# Changes to a nanobody against a zinc-finger domain-containing protein

Target, transcription factor zinc-finger domain-containing protein from a Planctomycetota bacterium: MAKPFLIYVKQCPVCGDGLCRVRVCHDLQRGRLTGCILCDECETVWTDPTLKQKFLRGKVEGTPCCPDCGQSLWEPNSHWADIPEVCLLGWYDSVQIVRKENRDQIV

Starting nanobody (VHH), numbered sequentially: EVQLVESGGGLVQPGGSLRLSCAASGRSISDLPVGWFRQAPGQEREFVALIIQRYGLIDYSDSAKGRFTISRDNAKNTVYLQMNSLKPEDTGVYFCAAFGRGGDGKNYWGQGTQVTVSS

All structures and binding outcomes here are computer predictions, not measurements.

## Step 1: F99S/G102A

In the binder's CDR3, F99 packs against target C87 and L88, while G102 grazes target D93. With F99S/G102A, predicted binding weakens sharply. The model cannot place the variant confidently. Serine removes a large hydrophobic ring, a plausible cause, although the two changes are not separated.

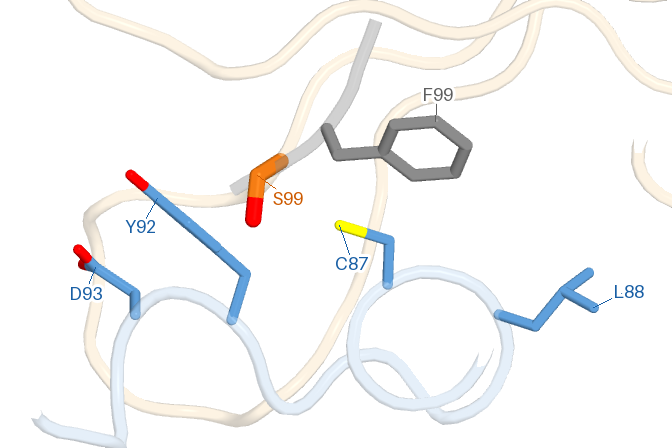
F99S near target C87, L88, Y92 and D93, with the old side chain gray, the new one orange and target residues blue. Each close-up shows one of several predicted models, with close polar atoms joined by dashes; the description keeps to bonds found in a majority of the models.

## Step 2: L50A/G102D

The binder's CDR2 residue L50 rests on target I83 and P84, and G102 again lies at the edge of target D93. For the L50A/G102D variant, computed affinity declines. Neither new residue holds a contact, although binder I52 now reaches target I83. Alanine may be too short for this hydrophobic helix, and aspartate may be repelled by D93.

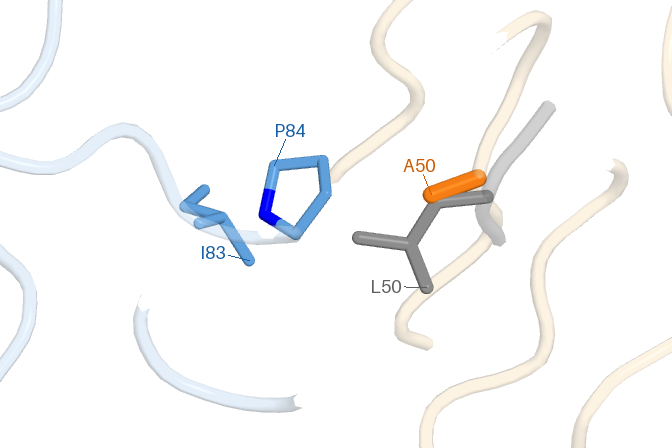
L50A beside target I83 and P84.

## Step 3: L50Y/Y55V/G105N

Alongside L50 in CDR2, Y55 packs on target Y92 and I97 and forms a backbone hydrogen bond with target R99. CDR3's G105 brushes target G90 and D93. Predicted affinity after L50Y/Y55V/G105N stands far below that of the best design so far. No reliable pose emerges, so crowding at position 50 and lost reach at 55 remain only possibilities.

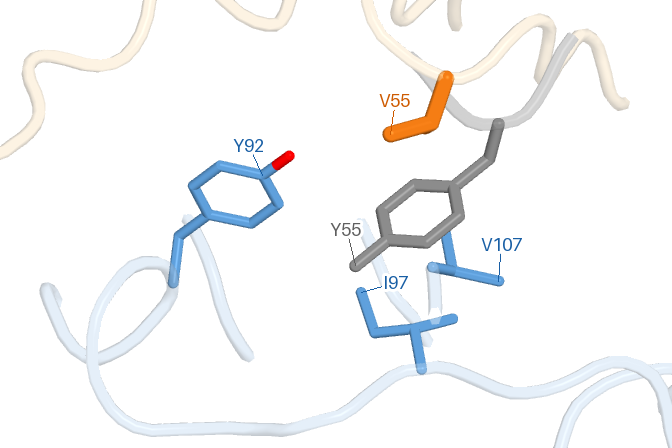
Y55V with target Y92, I97 and V107.

## Step 4: Y55K/G102Y

Binder Y55 lies against target Y92 and I97, whereas G102 has no side chain to offer. With Y55K/G102Y in place, modelled binding is stronger than for the best design so far, and both changes are carried forward.

The pose shifts. K55 hydrogen-bonds to the backbone of target Y92 and V95 while packing on I97. Y102 packs on target D48 and W91, hydrogen-bonds to D48, and pairs its backbone with that of G90. Binder R54 gains a salt bridge to target D93, though some helix contacts are lost. Lysine's flexible amine suits backbone carbonyls and tyrosine covers new surface, so either may contribute.

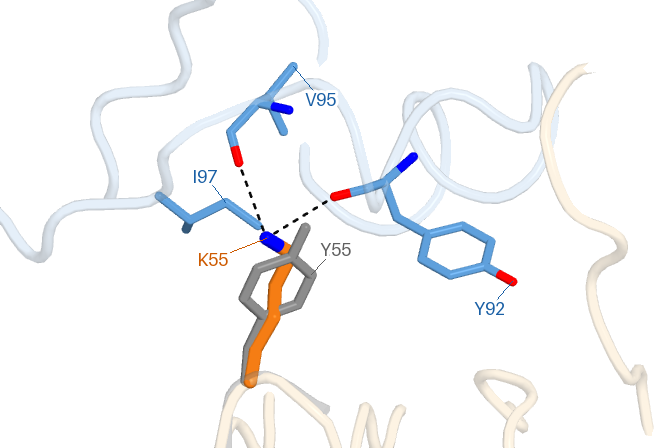
Y55K with target Y92, V95 and I97, the old binder overlaid on the new pose.

## Step 5: P33L/D59N/G100P

CDR1's P33 packs on target C87 and Y92, CDR2's D59 meets target I83, and CDR3's G100 skims target G90 and Y92. P33L/D59N/G100P seems to diminish predicted affinity greatly. L33 keeps the same partners, but N59 and P100 make only glancing contact. The pose moves, and binder L50 and I52 leave target C87 as the R54 salt bridge breaks. Removing one proline and adding another may reshape the loops.

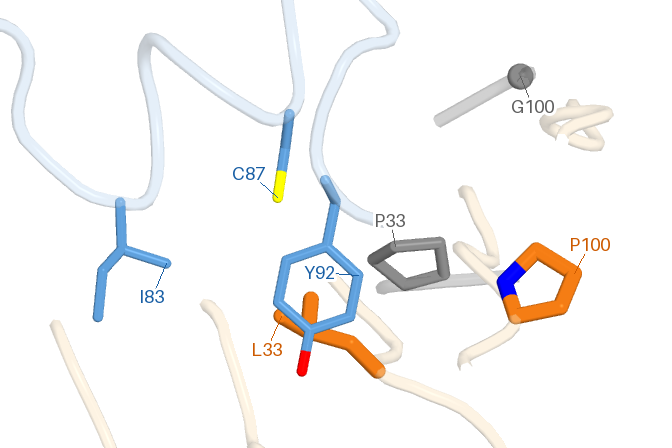
P33L and G100P near target I83, C87 and Y92.

## Step 6: L50M/D59G/R101T

Binder L50 now packs on target I83 and C87, D59 touches I83, and CDR3's R101 forms a salt bridge with target D93. Per the model, L50M/D59G/R101T probably impairs recognition of the target severely. M50 trades I83 for P84, G59 loses contact, and T101 packs on target Y92 without the salt bridge. Binder L57 also leaves I83, so uncovering that hydrophobic side chain may explain the loss.

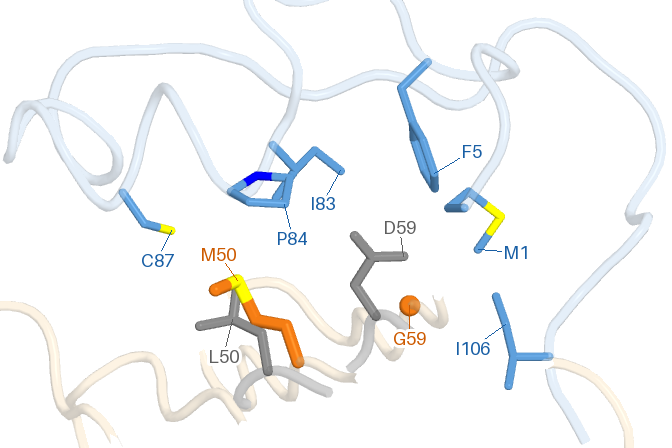
L50M and D59G near target I83, P84 and C87.

## Step 7: I52V/L57D/N107Y

In CDR2, I52 packs on target C87, and L57 on target I83 and I97. CDR3's N107 hydrogen-bonds to the backbone of target L88. With I52V/L57D/N107Y, computed binding weakens markedly. The complex has no dependable pose. Placing a charged aspartate between two isoleucines is probably costly, though the other changes may share the blame.

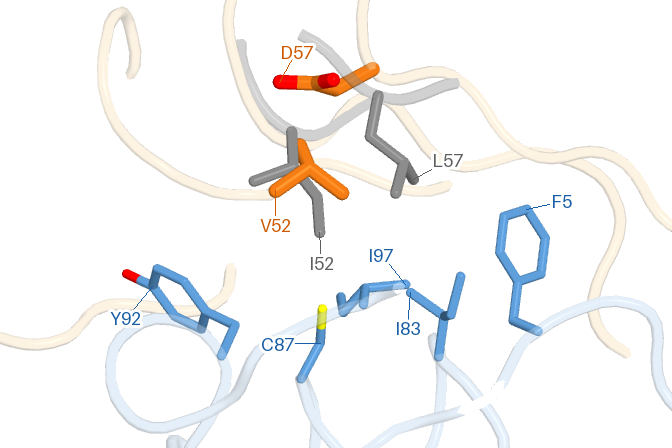
L57D and I52V overlaid on the earlier pose, near target I83, C87 and I97.

## Step 8: R54I/L57W/D59P

Within CDR2, R54 pairs with target D93, L57 contacts target I83 and I97, and D59 contacts I83. For the R54I/L57W/D59P variant, predicted affinity declines. W57 packs on target F5 and I83, but I54 and P59 find no lasting partner. Binder K55 loses its hydrogen bonds and I52 leaves target C87, suggesting that the changes unsettle the wider loop.

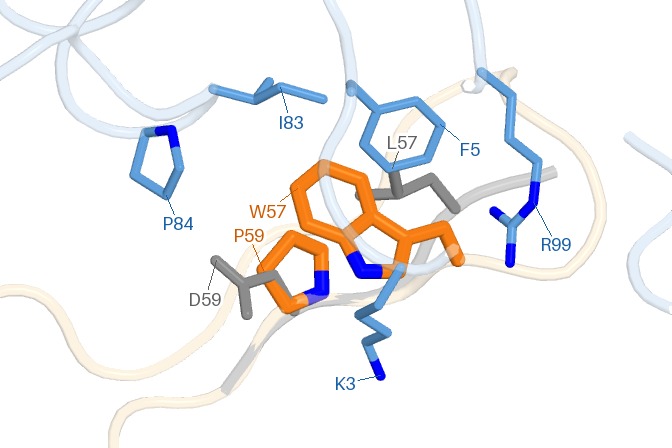
L57W and D59P near target F5, I83 and P84, the old binder overlaid on the new pose.

## Step 9: L32F/N107Y

CDR1's L32 only grazes target Y92, while N107 bonds to the backbone of target L88. Modelled affinity after L32F/N107Y stands below that of the best design so far. F32 gains nothing, Y107 replaces the hydrogen bond with packing on L88, and binder F99 loses a backbone hydrogen bond to target Y92. A small amide may suit the end of this helix better than a ring.

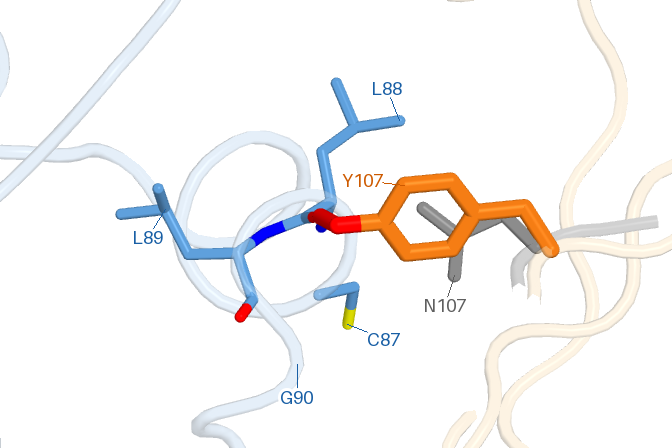
N107Y beside target C87, L88, L89 and G90.

## Step 10: R101T/K106Y

In CDR3, R101 bridges to target D93 and K106 has no consistent partner. With R101T/K106Y in place, predicted binding is about the same as for the best design so far, which is retained. T101 brushes target G90 and Y92, Y106 stays unengaged, and binder Y102 loses its contacts with target D48 and G90. The contacts do not explain the unchanged outcome, but the R101 salt bridge appears dispensable.

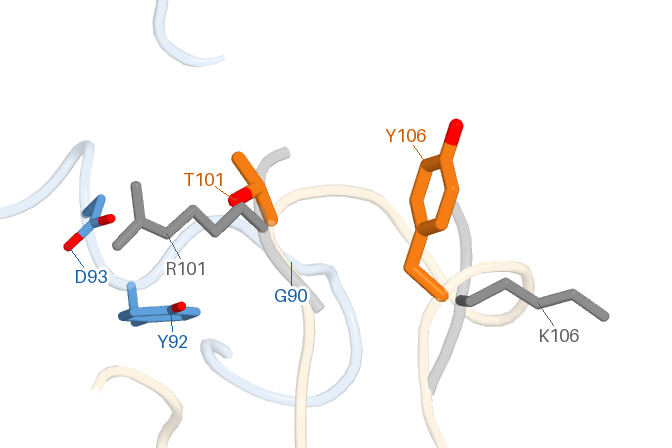
R101T and K106Y with target G90, Y92 and D93.

## Step 11: I52L/R101T/D104E

Binder I52 packs on target C87, R101 pairs with target D93, and CDR3's D104 makes no stable contact. I52L/R101T/D104E seems to enhance computed affinity, and all three changes are carried forward.

L52 spans target I83 and C87, although binder L57 and D59 let go of I83. T101 packs on target D93, and E104 remains free. Binder Y102 adds packing on target P49 and T50 and a backbone hydrogen bond to D93. Both R54 and position 101 lose their salt bridges, so closer shape matching may outweigh charge pairing here. No single change can be credited.

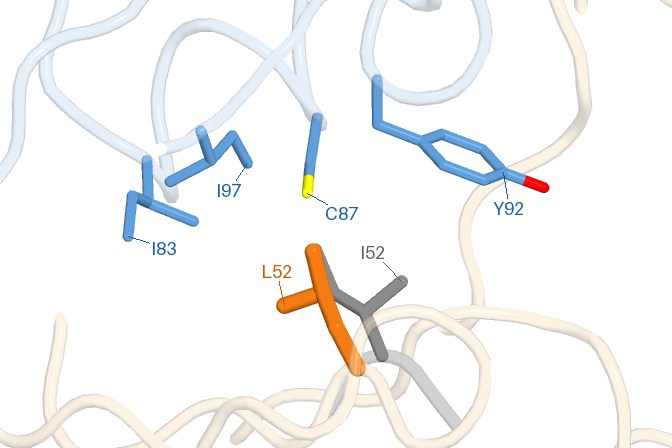
I52L with target I83, C87, Y92 and I97.

## Step 12: K55P/L57Y/T101I

Binder K55 bonds to the backbone of target V95 and packs on I97, L57 packs on target F5 and I97, and T101 rests on target D93. Per the model, K55P/L57Y/T101I probably impairs recognition substantially. P55 disengages, while Y57 and I101 merely graze target R99 and D93, respectively. In the shifted pose, binder Y102 leaves target P49, T50 and G90. Proline cannot donate lysine's hydrogen bond and may distort CDR2.

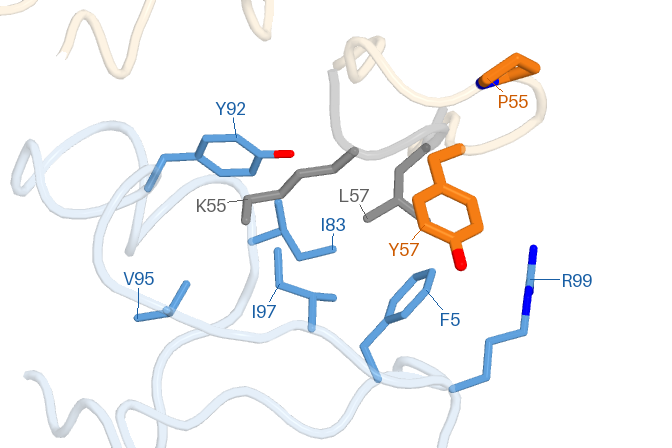
L57Y and K55P near target F5, V95, I97 and R99.

## Step 13: L52V/K55V/N107Y

Binder L52 covers target I83 and C87, while K55 and N107 bond to the backbone of target V95 and L88, respectively. With L52V/K55V/N107Y, predicted binding weakens greatly. The model settles on no convincing pose. Shortening two CDR2 side chains while replacing both hydrogen-bonding groups probably removes too much support.

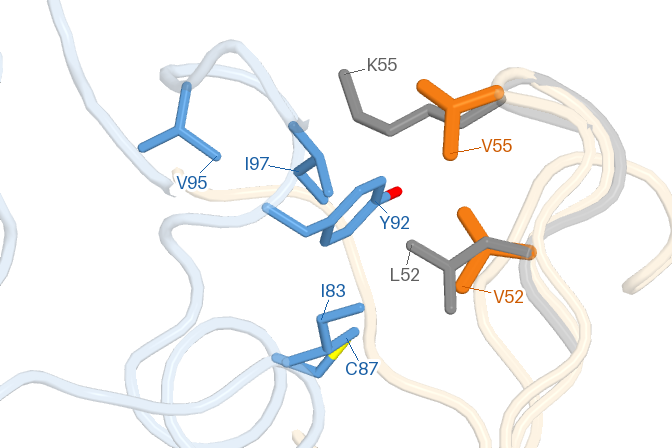
K55V and L52V overlaid on the earlier pose, near target I83, C87, V95 and I97.

## Step 14: L57M/Y102N

Binder L57 contacts target F5 and I97. Y102 packs on target P49, T50 and W91 and makes backbone hydrogen bonds with G90 and D93. For the L57M/Y102N variant, modelled affinity declines steeply. The pose shifts, M57 retains only F5, and N102 retains only the D93 bond. Binder L50 and K55 also lose packing. Asparagine is probably too small and polar to replace the ring.

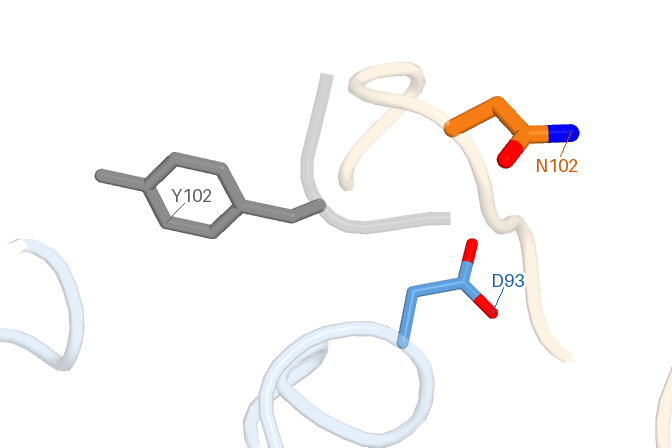
Y102N beside target D93, the old binder overlaid on the new pose.

## Step 15: F99Y/Y102W/N107A

In CDR3, F99 packs on target C87, L88 and Y92, Y102 lies against target P49, T50 and W91, and N107 bonds to the backbone of L88. Computed affinity after F99Y/Y102W/N107A stands below that of the best design so far. W102 keeps that packing and adds target D48, but lacks the bond to D93. Y99 loses Y92, A107 only skims L88, and CDR2 contacts rearrange. The larger rings apparently do not offset the lost hydrogen bonds.

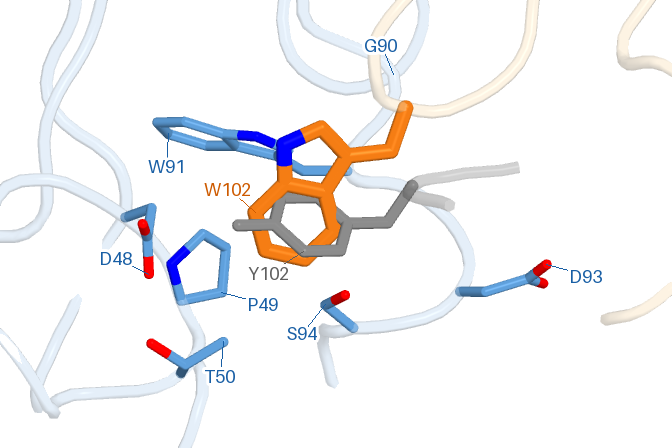
Y102W among target D48, P49, T50, G90, W91 and D93.

## Step 16: L57Y/T101I/Y102F

Binder L57 rests on target F5 and I97, T101 on target D93, and Y102 on target P49, T50 and W91. With L57Y/T101I/Y102F in place, predicted binding is weaker than for the best design so far. F102 preserves tyrosine's contacts and I101 still meets D93. Y57 packs on target F5, I83 and I106, but both it and binder K55 leave I97. Uncovering I97 or losing the hydroxyls at 101 and 102 could be responsible.

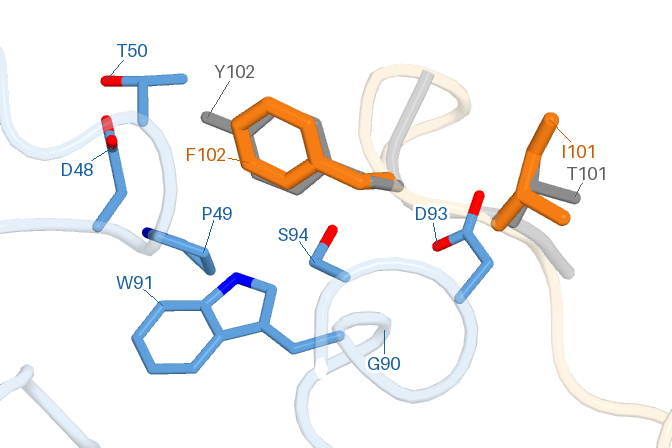
Y102F and T101I with target P49, T50, W91 and D93.

## Step 17: L52V/L57V/F99D

Binder L52 packs on target I83 and C87, L57 on F5 and I97, and F99 on C87, L88 and Y92. L52V/L57V/F99D seems to diminish modelled affinity drastically. The binder cannot be positioned with confidence. Two shortened side chains and a charge facing the hydrophobic helix are likely reasons.

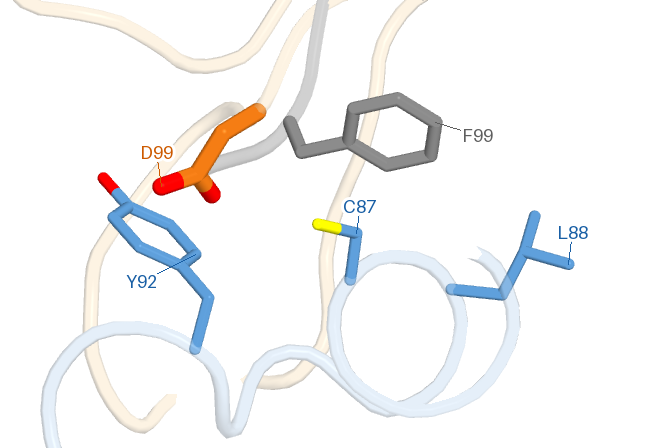
F99D overlaid on the earlier pose, beside target C87, L88 and Y92.

## Final design: I52L/Y55K/R101T/G102Y/D104E

The overall best design comes from step 11. Its predicted binding is far stronger than that of the starting nanobody, and its modelled interface is moderately confident.

Final sequence: EVQLVESGGGLVQPGGSLRLSCAASGRSISDLPVGWFRQAPGQEREFVALILQRKGLIDYSDSAKGRFTISRDNAKNTVYLQMNSLKPEDTGVYFCAAFGTYGEGKNYWGQGTQVTVSS

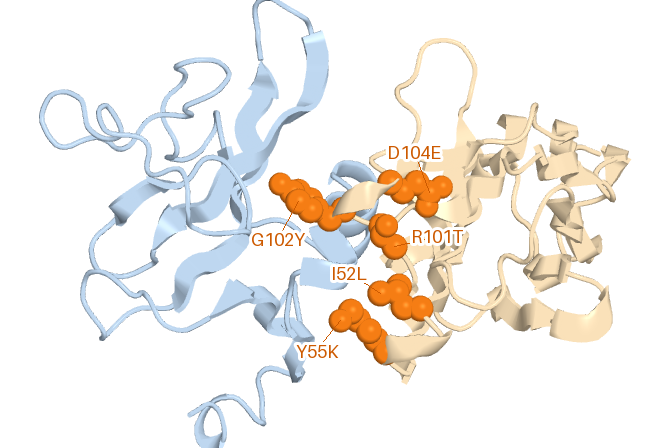
The final complex, with the target pale blue, the binder pale orange and the changed side chains as orange spheres.

## What the predictions favor

The predictions favor hydrophobic coverage of the target's helical residues I83, P84, C87, L88 and Y92. Binder L50, L52 and F99 supply it, supported by P33 and framework F37, F47 and W109. Leucine at binder 57 covers target F5 and I97. An aromatic at binder 102, tyrosine in the best design, extends the interface to target P49, T50 and W91.

The favored polar contacts involve the target's backbone, with lysine at binder 55 reaching V95 and asparagine at 107 reaching L88. Threonine suffices at binder 101, and salt bridges to target D93 appear optional.

Because changes come in groups, individual preferences remain inferences. The predictions argue against replacing binder L50 or L57, valine at 52 or 55, small polar or acidic residues at 99 or 102, tyrosine at 107, and new prolines in CDR2 or CDR3.